# A nanobody against the helix-and-strand face of a RidA protein

The surface covered by this nanobody combined a helical stretch bearing both hydrophobic and acidic side chains, a loop with an exposed tryptophan, and a β-strand whose backbone was open to hydrogen bonding. It belonged to a RidA family protein from Actinomycetes.

Target sequence: MSGQIARLGDGTAVAPGDLAGQVAQALRNTGRALAGADASFEDVVRLTFYVTDWAPEKIGPFMAGIESVVEELGLPWPLPPASLIGVDYLFEPDVLVELEATAIAQ

Starting nanobody: QVQLVESGGGMVQPGGSLRLSCAASGFTFEPTLESWVRRAPGKGPEWVSTISYDGSFISYADSVKGRFTISRDNAKNTLYLQMNSLKPEDTALYYCATLTRYYDVLDLHWGQGTQVTVSS

Structure prediction before any mutation:
Amino acid sequence: MSGQIARLGDGTAVAPGDLAGQVAQALRNTGRALAGADASFEDVVRLTFYVTDWAPEKIGPFMAGIESVVEELGLPWPLPPASLIGVDYLFEPDVLVELEATAIAQ
Amino acid sequence: QVQLVESGGGMVQPGGSLRLSCAASGFTFEPTLESWVRRAPGKGPEWVSTISYDGSFISYADSVKGRFTISRDNAKNTLYLQMNSLKPEDTALYYCATLTRYYDVLDLHWGQGTQVTVSS
């Protein structure tokens, strides 16, 4: 499944400069993409987060973004296997995080 | 396979203390950041604290600053959370989480959790 960033369907940026908000929105967008494929987060076997300029200090905002949508999206807890990759740049300058989900449909 | 096993939970009165442990095994790569995350009944998870493997970075959520202390014993590969001045709102299932590094990839691993109940 293609990477998801903090954009609305019309391309409007969500939470500029706000890692927690962008993580939350990337997860919401992933949920919508999964639902469009008749899947849910229970079908996800891996989550990969690409975070610009990763540093240990970002762990708090990163986790807060996930936490804020767990109940909203019905995320499995603990999460599916997840990875985080620090990068220098994503598709747009305002994009702080991209989320890629790999799911297996039955 | 990485396995994380939490222990040390239990029931305690407000104002009391507990020390949680997280024993880790099965690492193929260096741990970099280790965290405690808690989930109160009927609520979403809440990040509590993070420590780096070498101890150079330590951070706490505002809700626990001054009351909780994160630490680790690298020889035992064990993460700790000393919780003092406990409040009813600290009641939760406490998970440890570890980021391990392989080249540029940080893999996130979770434990099963240990229950902490603070009630008068």

All structures and outcomes here were predicted by computer, and none was measured. Residues are numbered sequentially along each chain, without an antibody numbering scheme. Swaps always refer to the binder, and target residues are marked as such.

In the starting model, the binder's framework covered the helix and loop. Its Arg39, Pro45, Tyr95 and Trp110 gathered around target Trp77, while its Trp47 lay on target Ile59 and Met63. Binder Leu33, Thr50 and Phe57, from the first two complementarity-determining regions (CDR1 and CDR2), met the beginning of the helix. CDR3 ran along the strand, with Leu106 and Leu108 forming backbone hydrogen bonds to target Leu84 and Ala82, respectively. Each mutant was made from the best design so far and compared with it.

## Leu33Trp/Phe57Arg/Val105Gln/Asp107His

This mutant ranked far worse than the starting design. Leu33 had rested on target Pro56, Phe57 on target Pro56 and Glu57, and Val105 on target Ile85, while Asp107 had hydrogen-bonded to target Ser83. The mutant could not be placed reliably, so its contacts were unknown. Exchanging hydrophobic side chains for polar ones may have contributed, but no single swap could be blamed.

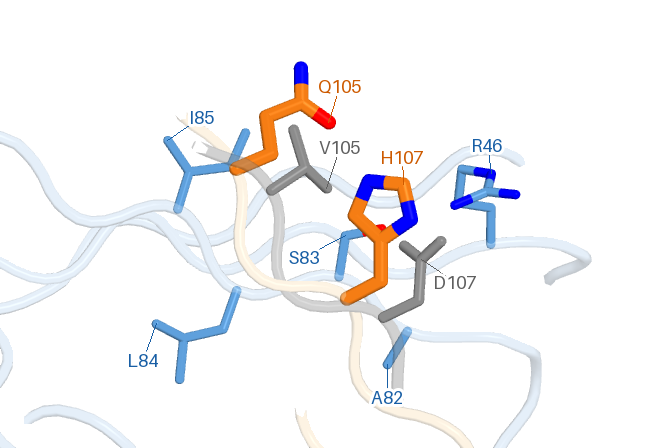
Val105Gln and Asp107His beside target Arg46 and Ala82 to Ile85, with old side chains in gray, new ones in orange and target residues in blue. Throughout, dashed lines are the polar contacts of just the one model drawn; the text follows the consensus of the predictions, so the two can differ.

## Phe57Trp/Leu99Val/Asp107Leu

Together these swaps gave a predicted loss. Tryptophan enlarged the CDR2 ring beside target Pro56 and Glu57, and valine shortened a CDR3 residue that had only grazed target Trp54 and Ile59. A leucine side chain at 107 could not supply the hydrogen bond to target Ser83. That was a plausible cost, although the modelled complex was too uncertain to confirm it.

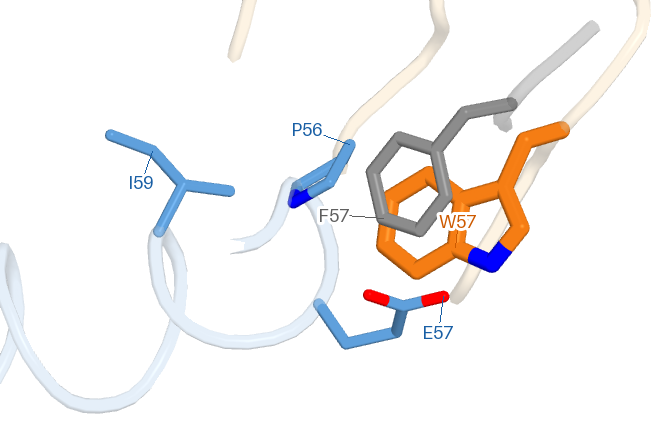
Phe57Trp with target Pro56, Glu57 and Ile59.

## Phe57Leu/Asp104Ser/Leu106Val/Asp107Asn

A large predicted loss followed this combination. It removed the aromatic ring at 57 and the negative charges at 104, on the fringe of the interface, and 107, beside target Ser83. Leu106 had lain against target Trp54 and Leu84, and the shorter valine may have lacked the necessary reach. No dependable arrangement of the chains emerged to test that idea.

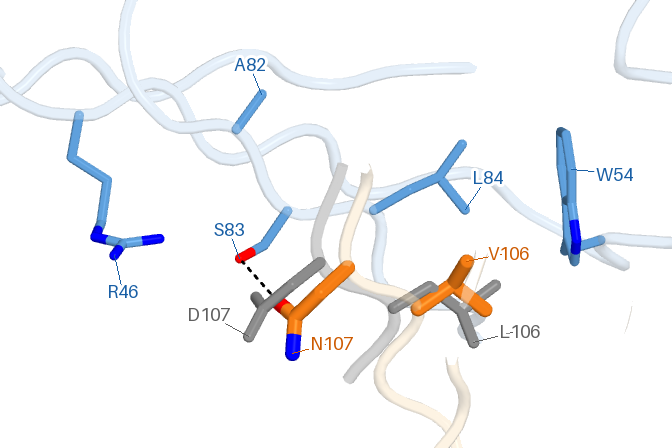
Leu106Val and Asp107Asn near target Arg46, Trp54 and Ala82 to Leu84.

## Leu33Pro/Ser35Gly/Asp107Glu

The mutant ranked worse, and the starting design remained in place. In CDR1, Leu33 had touched target Pro56, and Ser35 had just reached target Ile59. Proline restricts a backbone and glycine loosens it, so either might have disturbed this region. Glutamate meanwhile lengthened the side chain that had bonded to target Ser83. The new contacts could not be assigned with confidence.

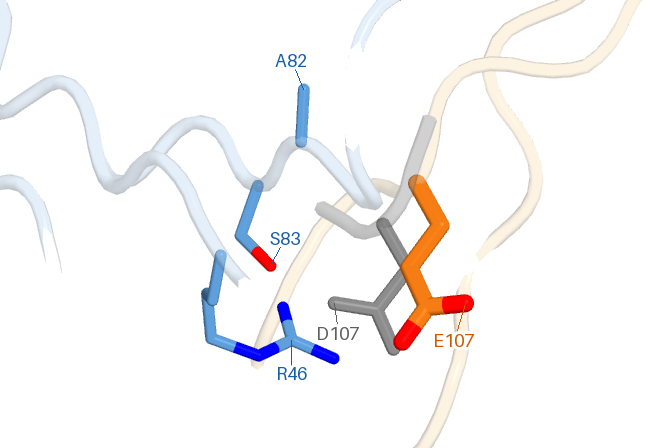
Asp107Glu with target Arg46, Ala82 and Ser83.

## Leu99Phe

Leu99Phe ranked better and became the best design so far. Leucine at this CDR3 position had only brushed target Trp54 and Ile59, whereas phenylalanine packed against that isoleucine. Because the swap came alone, the gain could be credited to it. The larger nonpolar ring probably filled space that leucine had left open beside the helix.

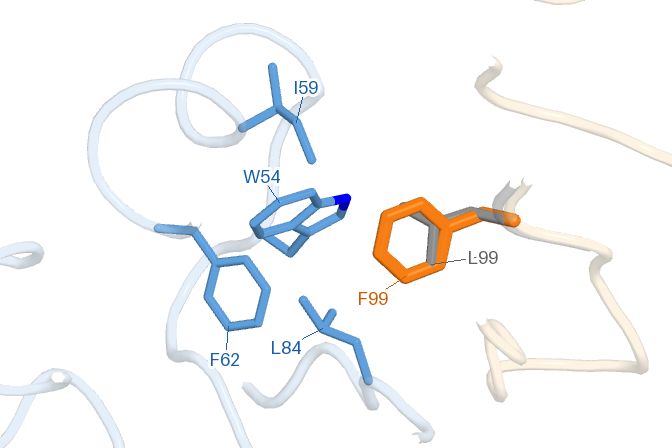
Leu99Phe among target Trp54, Ile59, Phe62 and Leu84.

## Leu33Met/Phe57Ala/Phe99Tyr/Asp107Asn

Against the Phe99 design, this mutant ranked far worse. Alanine removed the ring covering target Pro56 and Glu57, methionine replaced the leucine on target Pro56, and tyrosine added a hydroxyl to the ring on target Ile59. Asparagine neutralized Asp107, which in the parent had formed a salt bridge with target Arg46. With no trustworthy model of the complex, these effects could not be separated.

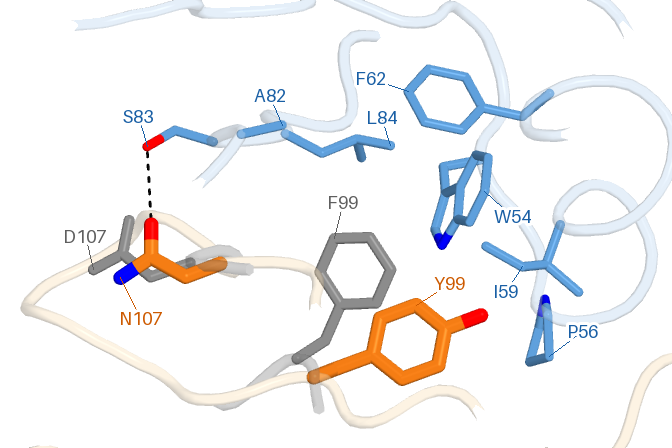
Asp107Asn and Phe99Tyr with target residues including Trp54, Ile59, Phe62 and Ser83.

## Ser35Met/Tyr102His/Leu106Arg/Asp107Asn

These swaps brought a large predicted gain, and all were carried forward. Where serine had scarcely reached the helix, Met35 lay against target Ile59 and Met63, a good chemical match for a flexible, nonpolar side chain. Arg106 preserved leucine's backbone bond and its packing on target Trp54 and Leu84, presumably using the hydrocarbon part of its long side chain. Asn107 kept the hydrogen bond to target Ser83 but gave up the salt bridge. Neither residue at 102 made steady contact.

Elsewhere, binder Phe99 lost its packing on target Ile59, and binder Trp110 on target Met63. The added reach of Met35 was the most visible explanation for the gain, though this mutant did not isolate it.

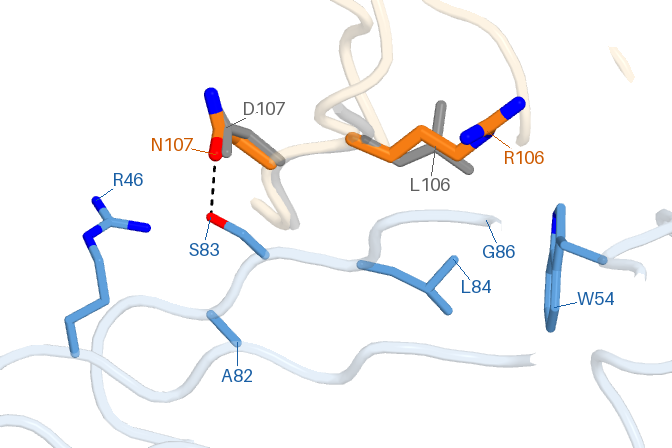
Leu106Arg and Asp107Asn with target Arg46, Trp54, Ala82 to Leu84 and Gly86.

## Thr50Leu/Phe99Val/Leu108Ile

The result ranked far worse than the best design so far. Leu50 still met target Ile59, but Val99 made no steady contact where phenylalanine had leaned on target Leu84. Ile108 retained the backbone bond to target Ala82 without packing against it. Framework Pro45 and Trp47 also lost contacts along the helix, suggesting a looser fit across both helix and strand.

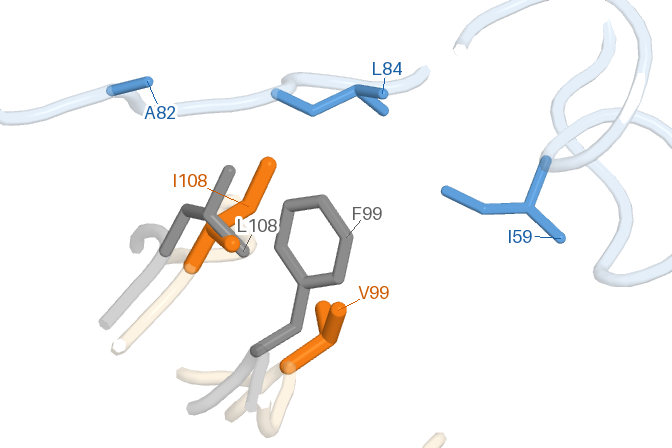
Leu108Ile and Phe99Val beside target Ile59, Ala82 and Leu84.

## Met35Glu/Val105Ile/Asn107Tyr/Leu108Lys

Here the predicted loss was large. Charged residues replaced Met35, which had covered target Ile59 and Met63, and Leu108, which had covered target Ala82. Bulkier ones replaced the partners of target Ile85 and Ser83. Burying charge against a nonpolar surface is generally costly, but that reason remained conjecture because the binder's position was unresolved.

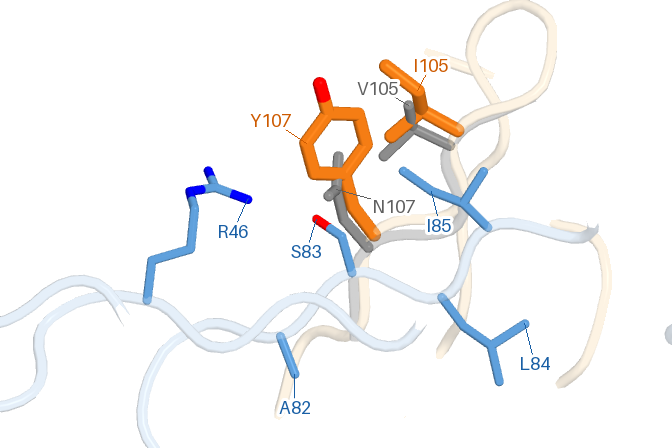
Val105Ile and Asn107Tyr near target Arg46 and Ala82 to Ile85.

## Thr50Pro/Thr100Asp/Arg101Lys

This combination ranked better and was adopted as the best design so far. Pro50 sat on target Ile59 as threonine had, and CDR3 positions 100 and 101 had no stable target contact before or after. The differences appeared nearby. Binder Leu33 shifted from target Pro56 to Ile59, while binder Trp47 left target Ile59, gaining packing on target Glu67 and a hydrogen bond to the backbone of target Gly60. Proline may have adjusted how the framework was seated, although the contacts did not identify the responsible swap.

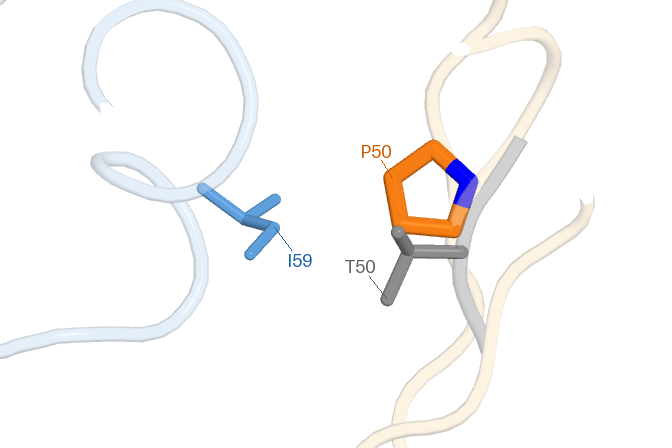
Thr50Pro beside target Ile59.

## Pro50Thr/Asp104Ala/Arg106Leu/Leu108Ile

This partial reversion gave a predicted loss. The swapped residues' own contacts did not explain it: Thr50 met target Ile59, Ala104 stayed peripheral, and Leu106 and Ile108 kept the packing and backbone bonds. However, binder Met35 lost target Ile59, and binder Trp47 gave up its recently acquired contacts. That reversal fitted the idea that position 50 influenced the neighbouring framework.

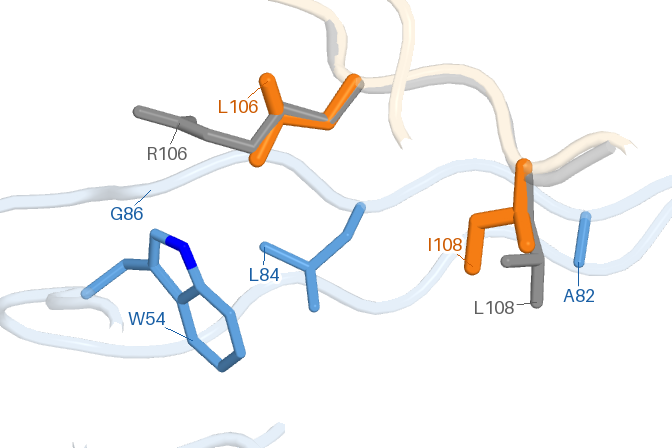
Arg106Leu and Leu108Ile with target Trp54, Ala82, Leu84 and Gly86.

## Met35Ser/Asp104Gly/Arg106Gln

With these swaps the design ranked far worse. Ser35 lost methionine's hold on target Ile59 and Met63, and Gln106 stayed paired with target Leu84 but no longer packed on target Trp54. Gly104 remained at the margin, while framework Pro45 and Trp47 shed helix contacts. The pattern supported a need for nonpolar reach at 35 and 106, without showing which mattered more.

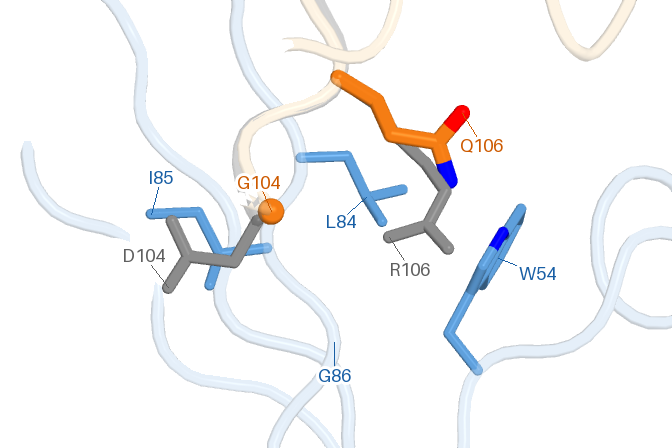
Arg106Gln and Asp104Gly near target Trp54 and Leu84 to Gly86.

## Leu33Trp/Arg106Asn/Asn107Tyr

The prediction was a large loss. Trp33 spanned target Pro56 as well as Ile59, and Asn106 added a hydrogen bond to the backbone of target Leu84. Yet Asn106 left target Trp54, Tyr107 lost the bond to target Ser83, and binder Trp47 lost its bond to target Gly60. The new contacts apparently did not make up for those surrendered.

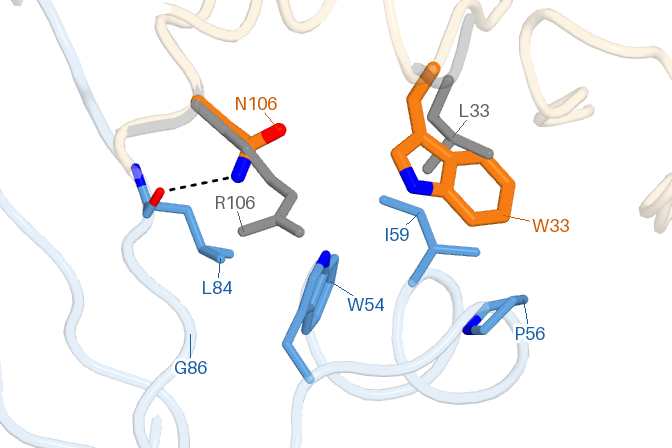
Arg106Asn and Leu33Trp with target Trp54, Pro56, Ile59, Leu84 and Gly86.

## Phe57Glu

On its own, Phe57Glu ranked far worse. The CDR2 phenylalanine had spread across target Pro56, Glu57 and Ile59. Glutamate retained only the packing on the proline and brought its negative charge close to the target's own Glu57. Repulsion and reduced nonpolar coverage probably both contributed. Binder Trp47 also lost its bond to target Gly60 and its packing on target Glu67.

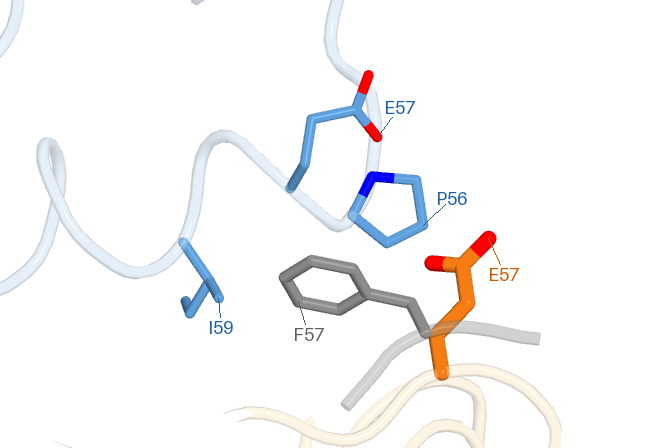
Phe57Glu facing target Pro56, Glu57 and Ile59.

## Asp104Pro

Asp104Pro produced a predicted loss. Both residues merely skimmed the target strand near Leu84 and Ile85, so direct contacts offered little explanation. Proline may have constrained CDR3 just ahead of the segment that paired with the strand.

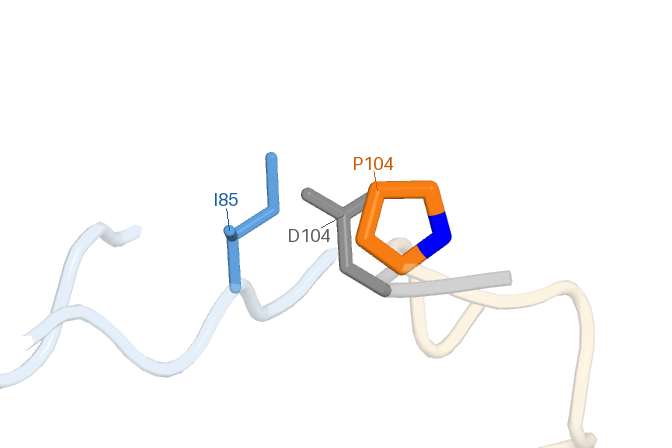
Asp104Pro beside target Ile85.

## Pro50Met/Phe57Thr/Leu108Trp

The mutant ranked worse. Trp108 kept its contacts with target Ala82 and extended to target Phe62, Met63, Ile66 and Leu79, while Met50 added target Pro56. In exchange, Thr57 retained only target Glu57, and framework Pro45 and Trp47 lost packing on target Glu67, the latter also losing its bond to target Gly60. Fuller packing in one place may have been outweighed by losses along the helix.

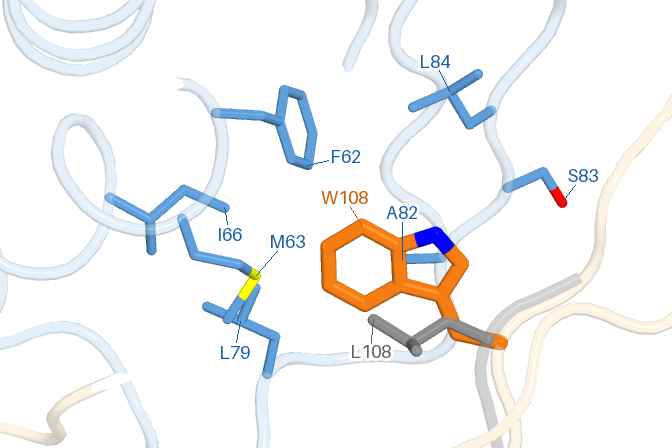
Leu108Trp among target Phe62, Met63, Ile66, Leu79 and Ala82 to Leu84.

## Phe99Tyr

Phe99Tyr alone caused a large predicted loss. Both rings rested on target Ile59 and Leu84, so the contact pattern did not account for it. The chemical difference was a hydroxyl group, which probably paid a penalty for leaving water and entering a hydrophobic site without a hydrogen-bonding partner.

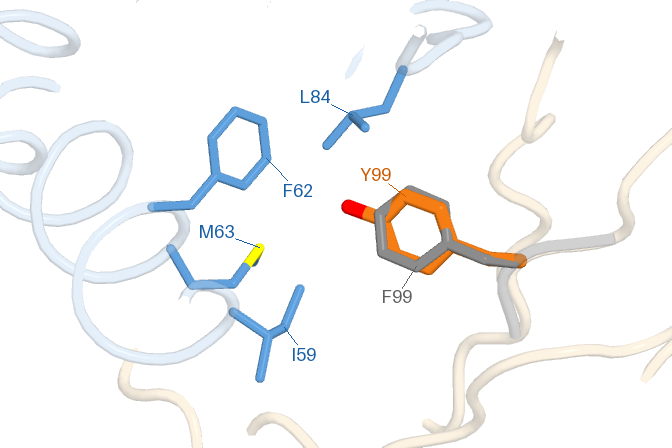
Phe99Tyr with target Ile59, Phe62, Met63 and Leu84.

## Leu33Trp/Val105Ile/Asn107Val

This set ranked far worse. Trp33 added target Pro56, Ile105 stayed on target Ile85, and binder Trp110 regained target Met63. Val107, however, could not hydrogen-bond to target Ser83 through its side chain. That was the clearest missing interaction, but Leu33Trp had appeared only in mutants with large losses, so its bulk could not be excluded as a cause.

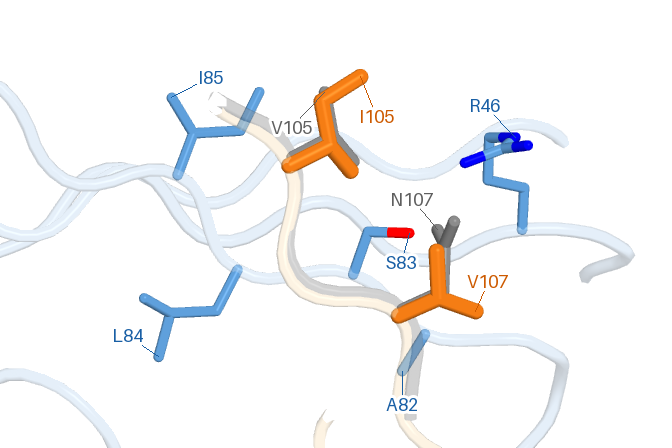
Val105Ile and Asn107Val beside target Arg46 and Ala82 to Ile85.

## The resulting design

The best design overall carried Ser35Met/Thr50Pro/Leu99Phe/Thr100Asp/Arg101Lys/Tyr102His/Leu106Arg/Asp107Asn. It ranked far better than the start, and its interface was predicted with confidence.

Final nanobody: QVQLVESGGGMVQPGGSLRLSCAASGFTFEPTLEMWVRRAPGKGPEWVSPISYDGSFISYADSVKGRFTISRDNAKNTLYLQMNSLKPEDTALYYCATFDKHYDVRNLHWGQGTQVTVSS

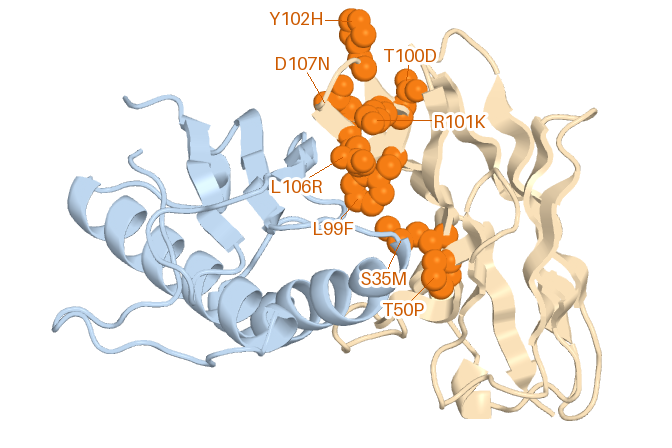
The whole final complex, with the target in pale blue, the binder in pale orange and side chains that differ from the start as orange spheres.

## What the target favored

Against the helix, the predictions favored nonpolar binder side chains around target Ile59. Single swaps gave the firmest evidence, supporting phenylalanine at both 57 and 99. Methionine at 35 and proline at 50 were favored within combinations, with leucine retained at 33. The framework contacts around target Trp77, Met63 and Glu67 came from residues that were never swapped.

Along the strand, the favored designs kept backbone pairing through binder positions 106 and 108. They had arginine or leucine at 106 to reach target Trp54, a compact hydrogen-bonding residue such as asparagine at 107 for target Ser83, and valine at 105 and leucine at 108 to cover target Ile85 and Ala82. The salt bridge to target Arg46 appeared dispensable.

The predictions disfavored a hydroxyl on the ring at 99, a negative charge at 57 and proline at 104. Less directly, they argued against charge at 35 or 108, short side chains at 99 or 106, and tryptophan at 33. Larger side chains were favored only where their chemistry matched the surface and the established hydrogen bonds to the strand and helix survived.